A surface that mixes greasy side chains with charged ones sets a binder two chemical tasks at once. It must cover the hydrocarbon, and it must give any polar group it buries a partner to replace the lost water. The site here, on 3-isopropylmalate dehydratase from Betaproteobacteria, is such a surface, and the binder is a helical miniprotein of 69 residues. All structures and outcomes below come from model predictions, and none from experiment.

The target sequence, which may be one domain of the enzyme: MEVYQVSSTNLIQLSGKAFVLGDHINTDLHCSSKYLPGKDALYVSKIAFEQASPGFANRVHELGGGILVAGENFGINSSREQATHILLLMNIRVILAKSFGRQFFRNAINNGIAVLECDTSQILEGEDLAIDFYAGTVVSSSGLRLQAKPLPPEIMKIVELGGLIPFLQKHPDWSFPA

The starting binder: SDEKLEEIILLINFVYSKFDEDDDDDDFEDEVREYLKKNGPNFTDDEIDKLFKFLKEIEKLIDEYLDKK

This is the structural model for those sequences.
């Protein structure tokens, strides 16, 4: 996956394999240690989303990461920031979904994961996706061309820097650059 | 510094806990400001105001993106 780079509005296209989940994925349940006392983030990263998609974590690890693709309400009823750390351990830095839970959405941005609303219904497991985050375009190896809702430029700058804390460290005035 | 970084993390977590509460308390901003002054002595009032304003701006952008009213 190429690093996103901005120079006078240029966007480096990021690409990766699609790993597909369904609707109403609770990341406190599927991607945290909330119900696994004594287990750490690394352990959970090896079994994440097993109940939603058997073998999901193994497929992601075998390819060294990818793009998570989900349906309605990804991260619904989910508040644990640990889910974003586990996704990063799986080398998932991009999520496409039809909609998101609000707290999960904030947690993702704050930890450098790009989250985009998109009609994901036609994206197939394992196909290659290429995403232009500035324009919001998603192109697939099966020939799909989709328009995702692009993140506001302000939010995209936070994601590009790896999250909220890195952003604040880089911008000591604690405001968005002009 | 590591000390100021740890303070920023604590302040951010507290602000988010207040943003995520279901009750709309008119004293919300004053509660946040008072907590930040007690638990972030290395920050000026201006820095506290900037942090709070910045976090509110982010939350507004998120709400607009998600079509929250």
């Amino acid at each position: 996956m190429e690093v996103y780079q901005v120079s006078s509005t240029n966007l480096i296209q990021l690409s990766g394999k699609a790993f597909v989940l369904g609707d109403h994925i609770n990341t406190d349940l599927h991607c945290s240690s909330k119900y696994l006392p004594g287990k750490d983030a690394l352990y959970v990263s090896k079994i994440a989303f097993e109940q939603a998609s058997p073998g999901f974590a193994n497929r992601v690890h075998e390819l060294g990461g990818g793009i998570l693709v989900a349906g309605e309400n990804f991260g619904i009823n989910s508040s644990r920031e640990q889910a974003t750390h586990i996704l990063l351990l799986m080398n998932i830095r991009v999520i496409l979904a039809k909609s998101f839970g609000r707290q999960f959405f904030r947690n993702a941005i704050n930890n450098g994961i790009a989250v985009l609303e998109c009609d994901t219904s036609q994206i197939l497991e394992g196909e290659d996706l290429a995403i232009d985050f500035y324009a919001g375009t998603v192109v697939s190896s099966s020939g799909l061309r989709l328009q995702a809702k692009p993140l506001p430029p302000e939010i995209m700058k936070i994601v590009e820097l790896g999250g909220l804390i890195p952003f604040l460290q880089k911008h000591p005035d604690w405001s968005f650059p002009a | 510094s590591d000390e100021k970084l740890e303070e920023i993390i604590l302040l951010i977590n507290f602000v988010y806990s207040k943003f995520d509460e279901d009750d709309d308390d008119d004293d919300f901003e004053d509660e946040v400001r008072e907590y930040l002054k007690k638990n972030g002595p290395n920050f000026t009032d201006d820095e506290i105001d900037k942090l709070f304003k910045f976090l509110k701006e982010i939350e507004k952008l998120i709400d607009e993106y998600l079509d929250k009213k």

Binder helix 3 runs from the target's W174 and F176 to its F105 and E117, passing R102 and R106, while helix 1 meets L164, I165 and N110. Throughout, residues numbered up to 69 are the binder's, and higher numbers are the target's. Each trial edits the template, meaning the best design so far.

Trial 1, Y16W/L55M/I62L/L66F, is predicted to destabilize the complex. On helix 1, W16 still leans on R106 but loses the tyrosine's hydrogen bond to N110. On helix 3, I62 touches R102, F105, R106 and I109, whereas L62 reaches only F105. F66 keeps the leucine's partners, and M55 finds none. The missing hydrogen bond and thinner packing are both plausible costs, and the start remains the template.

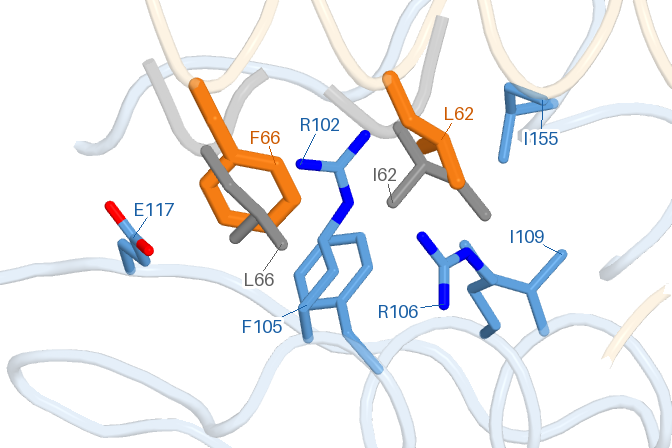
I62L and L66F near the target's R102, F105, R106 and I109, with old side chains in gray, new ones in orange and target residues in blue. The close-ups each come from a single predicted structure, whose polar contacts are dashed; the text follows the consensus of the predictions, so the two can differ.

In trial 2, I9K/Y65R leaves predicted stability about the same. Y65, late in helix 3, lies against F105, E117, K149 and L151 and hydrogen-bonds to the target's backbone. Arginine keeps the F105 contact and some backbone bonding and forms a salt bridge with E117, but brings positive charge close to K149. K9 rests on I165 as the isoleucine does. Gains and losses may cancel, and neither edit is kept.

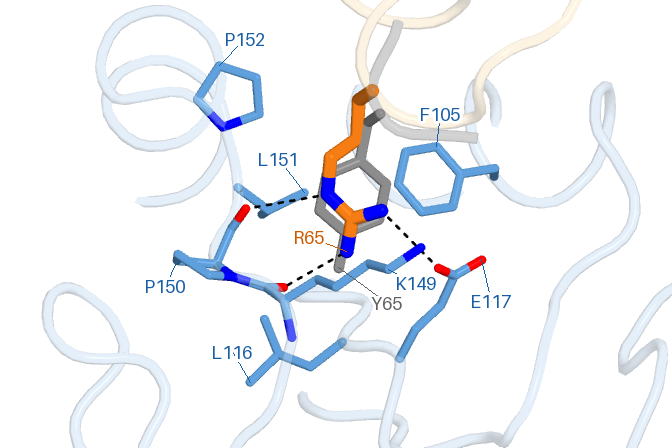
Y65R with the target's F105, E117, K149, P150 and P152.

Trial 3 makes Y16Q/D67S, with no appreciable predicted effect. Glutamine preserves both the packing on R106 and the hydrogen bond to N110, suggesting that an amide can do this job without a ring. Position 67 has no lasting target contact in either form. The template stays.

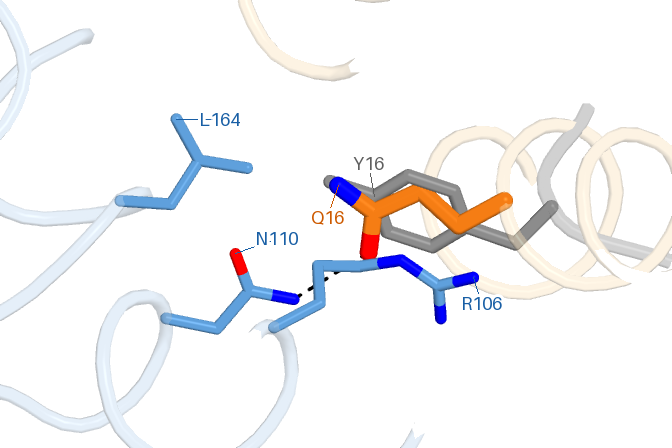
Y16Q beside the target's R106, N110 and L164.

For trial 4, F43W/F54Y/E59W/L61Y, the predicted effect is strongly negative. The model cannot place the binder with confidence, so only the old contacts are known: loop residue F43 on W174, F54 among F167, L168, W174 and F176, L61 on I155 and F176, and E59 paired with R102 and R106. Every replacement is larger, and one removes a complementary charge, so crowding and lost attraction are possible causes. The set is discarded.

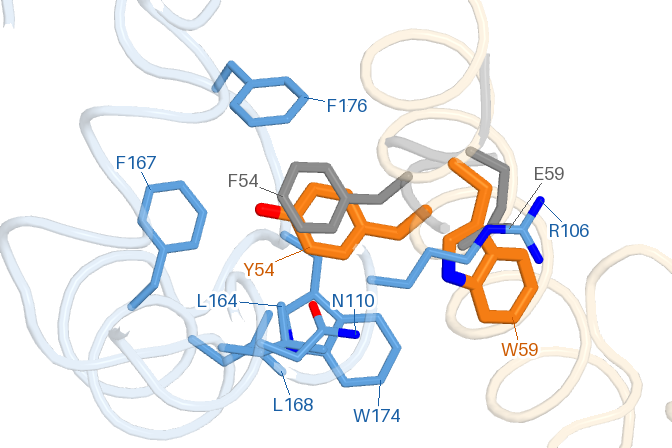
F54Y and E59W with the target's R106, L164, F167, L168, W174 and F176.

The edits of trial 5, L5E/L55Y/E57Q/E59D, are computed to be unfavorable. Aspartate is a carbon shorter than glutamate, and D59 reaches R106 but no longer R102. Q57 slips almost off F176, and the binder's D20 loses its bonds to Q103 and R106. Y55 does gain packing on L164, while E5 stays at the fringe. The thinner polar network may outweigh that gain, and the edits are dropped.

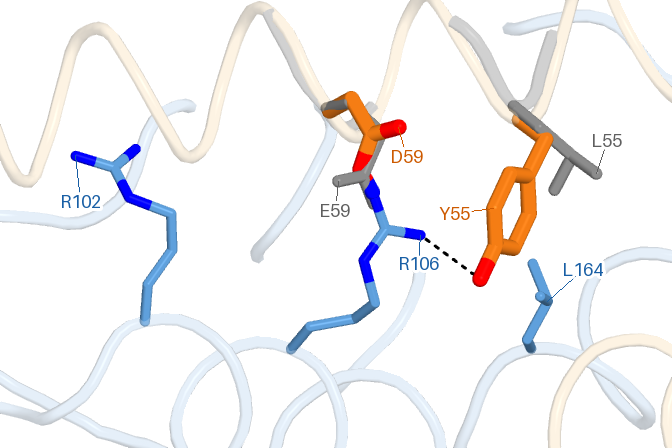
E59D and L55Y near the target's R102, R106 and L164.

Trial 6 brings F54W/D67I and is predicted to destabilize the complex. The larger ring at 54 picks up I158 and L164 but leaves L168, W174 and S175, and the binder's L61 comes off F176. Since I67 has no stable contact with the target, the tryptophan's altered fit is the likelier cause. The template is unchanged.

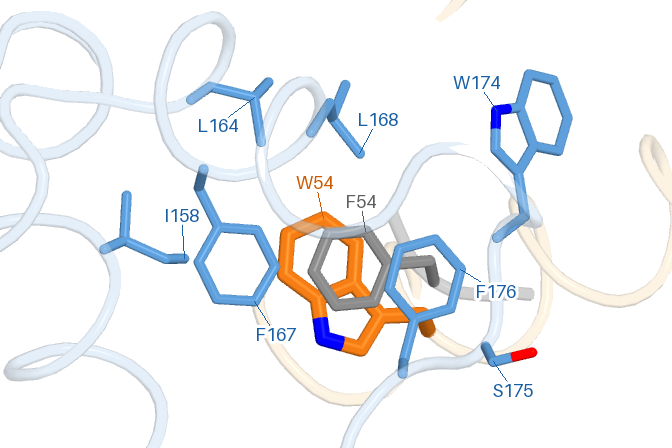
F54W among the target's I158, L164, F167, L168, W174 and F176.

With L55E/L66G in trial 7, the predicted effect is negative. L55 only grazes L164, and glutamate there gains a salt bridge with R106. However, D20 loses its own bridge to that arginine, and Y16 its bond to N110. Glycine removes the side chain covering R102 and F105 and tends to loosen a helix. The new ion pair apparently cannot pay for all this, and neither edit survives.

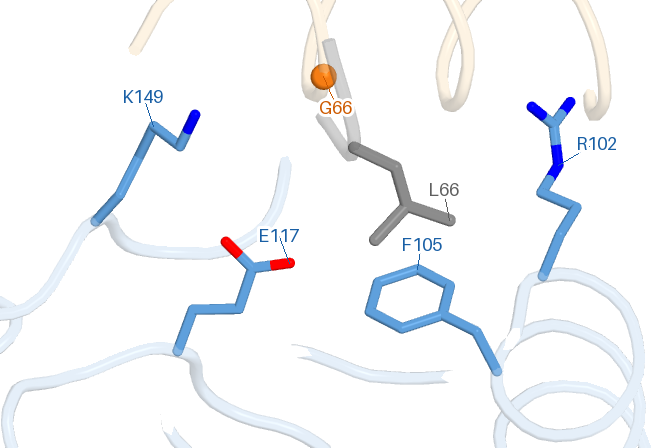
L66G beside the target's R102 and F105.

Trial 8, Y16F/L61E, is computed to be unfavorable. Without the hydroxyl, residue 16 cannot bond to N110, and it also leaves R106. L61 packs on E154, I155 and F176, whereas glutamate keeps only the I155 packing and sets its negative charge near E154. Either change could be responsible, and both are set aside.

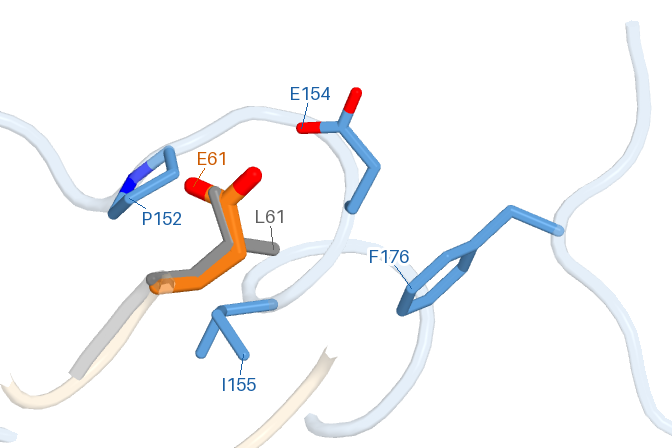
L61E near the target's E154, I155 and F176.

Trial 9, Y16Q/D63R, is predicted to stabilize the complex. Q16 again holds R106 and N110. On helix 3, D63 gives up a salt bridge with R102, and the arginine replacing it packs against R102 despite their like charges. Y16Q was part of a neutral pair in trial 3, which hints at a role for D63R, but the contacts do not explain the gain. Both edits enter the template.

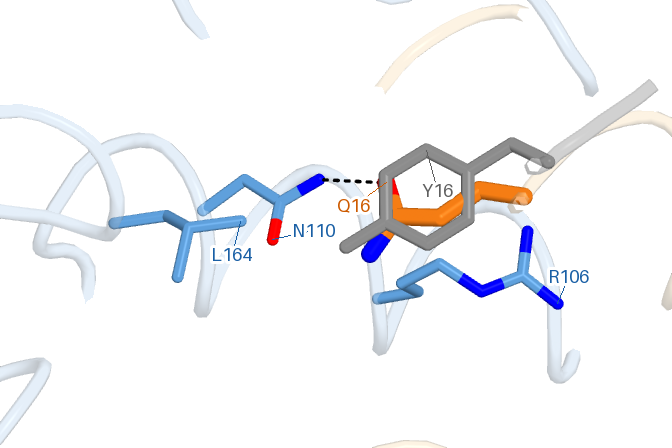
Y16Q with the target's R106, N110 and L164.

In trial 10, D20W/L51V/L61Y/Y65E is computed to be strongly unfavorable. No reliable binding arrangement emerges. The edits remove D20's pairing with R102 and R106, shrink L51 beside W174, enlarge L61 beside I155, and swap the well-connected Y65 for an acid that could repel E117. The blame cannot be divided, and the template stands.

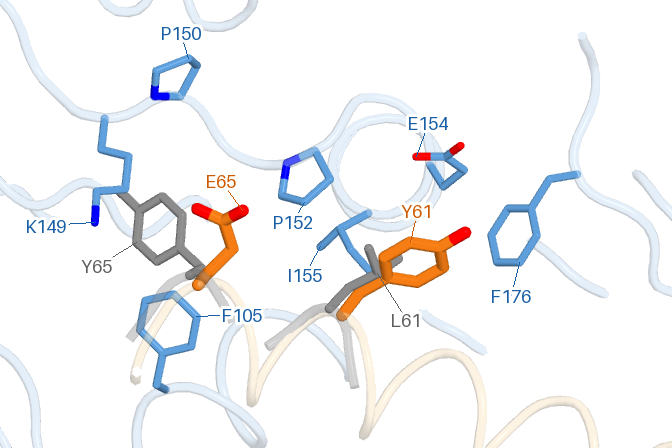
Y65E and L61Y with the target's F105, K149, E154, I155 and F176.

The predicted effect of trial 11, L55K/I62Y, is large and negative. In the template, I62 rests on F105 and R106. Tyrosine extends to I109 and I155 as well and hydrogen-bonds to N110, yet D20 leaves Q103 and F43 leaves W174. The ring may shift the whole binder, or K55, which finds no partner, may be unwelcome near the target's arginines. A better-connected residue need not mean a better design, and the pair is dropped.

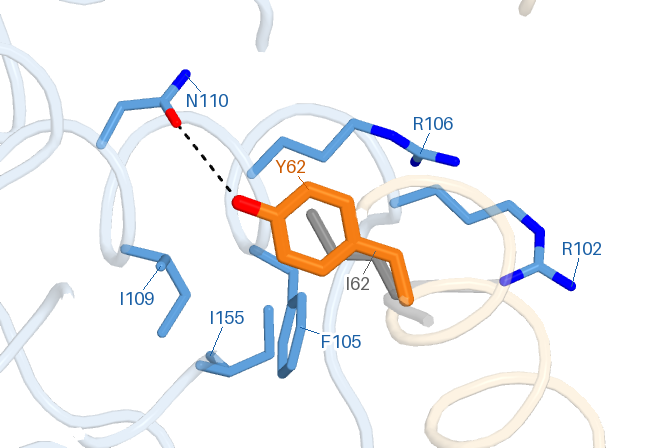
I62Y among the target's F105, R106, I109, N110 and I155.

Trial 12, K50A/E59T/R63K/L66M, is predicted to destabilize the complex greatly. T59 forfeits the salt bridges to R102 and R106, and K63 keeps a like charge near R102 without the arginine's packing. M66 adds a contact with F100, while position 50 remains marginal. The loss of charge balance around R102 is a reasonable suspect. Nothing is carried forward.

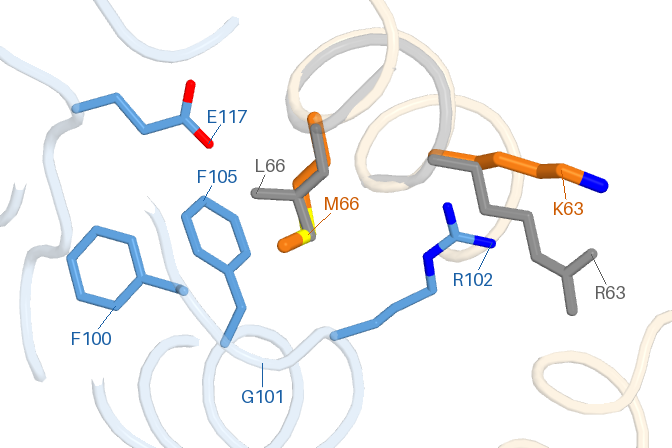
L66M and R63K near the target's F100, R102 and F105.

Trial 13 introduces I8L/F54L/I58Y/I62V, and the predicted effect is positive. I58 touches just I158 and F176. Y58 keeps these, spreads across R106, I109, N110, I155 and L164, and hydrogen-bonds to N110 and the R106 backbone. A ring tipped with a hydroxyl seems well suited to this greasy hollow with a polar edge. The smaller L54 retains the phenylalanine's partners and V62 withdraws to F105, perhaps making room. On helix 1, L8 adds I165 and L168 to its W174 contact. No edit is tested alone, so the credit is shared, and all four join the template.

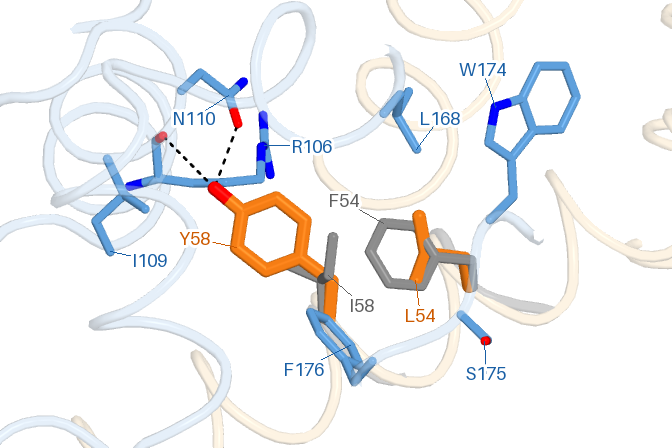
I58Y and F54L with the target's R106, I109, N110, L168, W174 and F176.

Trial 14, D22E/L51T, is computed to be unfavorable. Loop residue D22 forms a salt bridge with R102 that glutamate fails to keep, despite its identical charge. T51 still meets W174 but is smaller and more polar than leucine, and nearby L8 loses W174 while L54 loses F167. Both regions may suffer, and the template is retained.

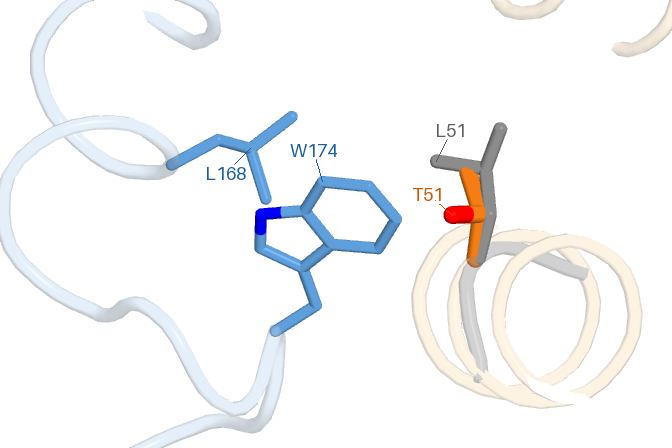
L51T beside the target's L168 and W174.

For Q16I/F19Y/R63V/K69Y in trial 15, the predicted effect is sharply negative. I16 packs on R106 but cannot replace the glutamine's hydrogen bonds to R106 and N110. V63 scarcely reaches R102, and Y69 gives up the terminal lysine's salt bridge with E117. Position 19 only brushes R102 either way. The lost polar partners probably matter, and the set is rejected.

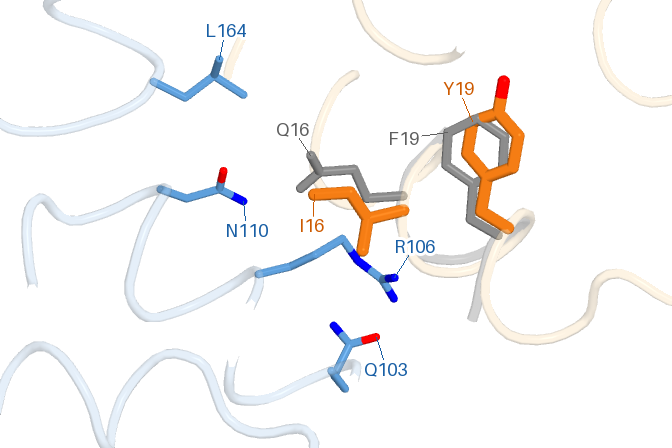
Q16I and F19Y near the target's Q103, R106 and N110.

Trial 16, D24T/V32A, is computed to be roughly neutral. Position 24 lies in a loop and position 32 in helix 2, and neither holds a target contact before or after, which fits the outcome. The template keeps its residues.

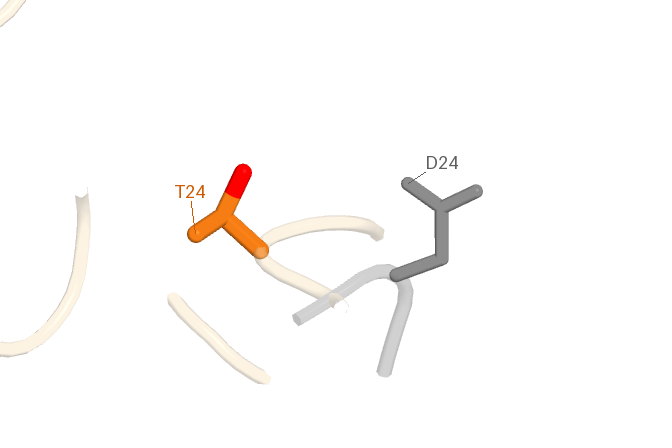
D24T, with the old binder laid onto the new pose and no target residue close enough to draw.

Trial 17, I12V/Q16R/E57H/L61D, is predicted to destabilize the complex severely. R16 abandons R106 and N110 for a salt bridge with E81 and a hydrogen bond to N107. D61 puts an acid near E154, as glutamate did earlier, and E59 loses its bridge to R102. V12 still touches L164, and H57 adds E154 to its F176 contact. The new contacts appear to be poor compensation, and these edits are not kept.

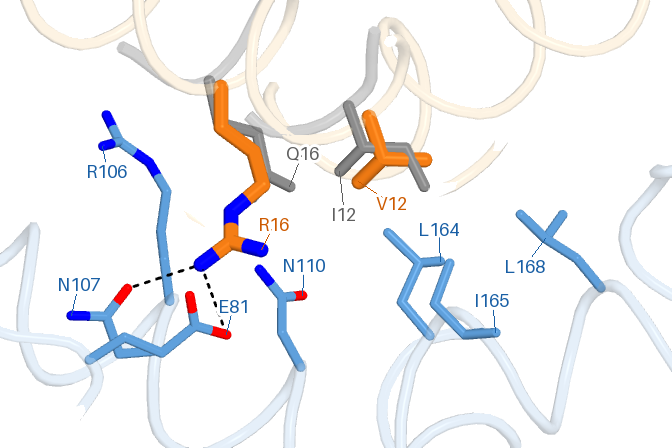
Q16R and I12V with the target's E81, R106, N107, N110 and L164.

The best design overall is the template from trial 13, carrying I8L/Y16Q/F54L/I58Y/I62V/D63R. It is predicted to form a more stable complex than the start, and its interface is modelled with confidence.

Its sequence: SDEKLEELILLINFVQSKFDEDDDDDDFEDEVREYLKKNGPNFTDDEIDKLFKLLKEYEKLVREYLDKK

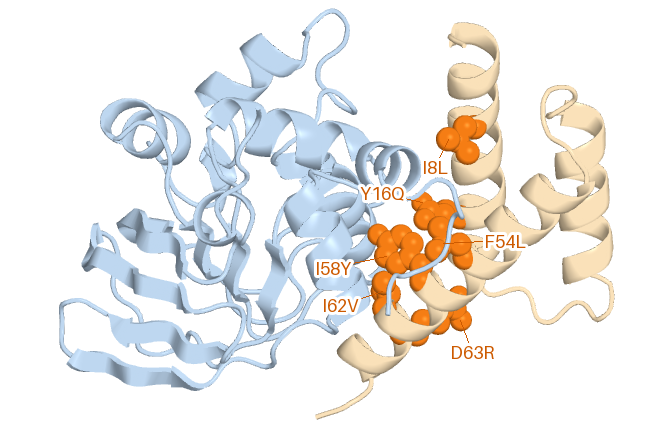
The whole final complex, with the target in pale blue, the binder in pale orange and side chains that differ from the start as orange spheres.

The predictions favor a hydrophobic center with well-placed polar partners around it, though grouped edits make each preference an inference. Y58 fills the space between I109, I155, I158 and L164 while bonding to N110, flanked by the modest L54 and V62. Nonpolar L8, I12, F43 and L51 cover the patch formed by L164, I165, L168 and W174. Position 16 does best with a neutral side chain that bonds to N110, either glutamine or tyrosine. Acids at 20, 22 and 59 answer R102 and R106, and their length seems to count as well as their charge, while R63 is an unexplained exception beside R102. Toward the binder's end, L61 covers I155, Y65 and L66 cover F105, and K69 pairs with E117, with arginine apparently tolerable at 65.

The same predictions argue against larger rings at 54, 61 or 62, an acid at 61 next to E154, glycine at 66, and replacements at 16 or 59 that give up their polar partners.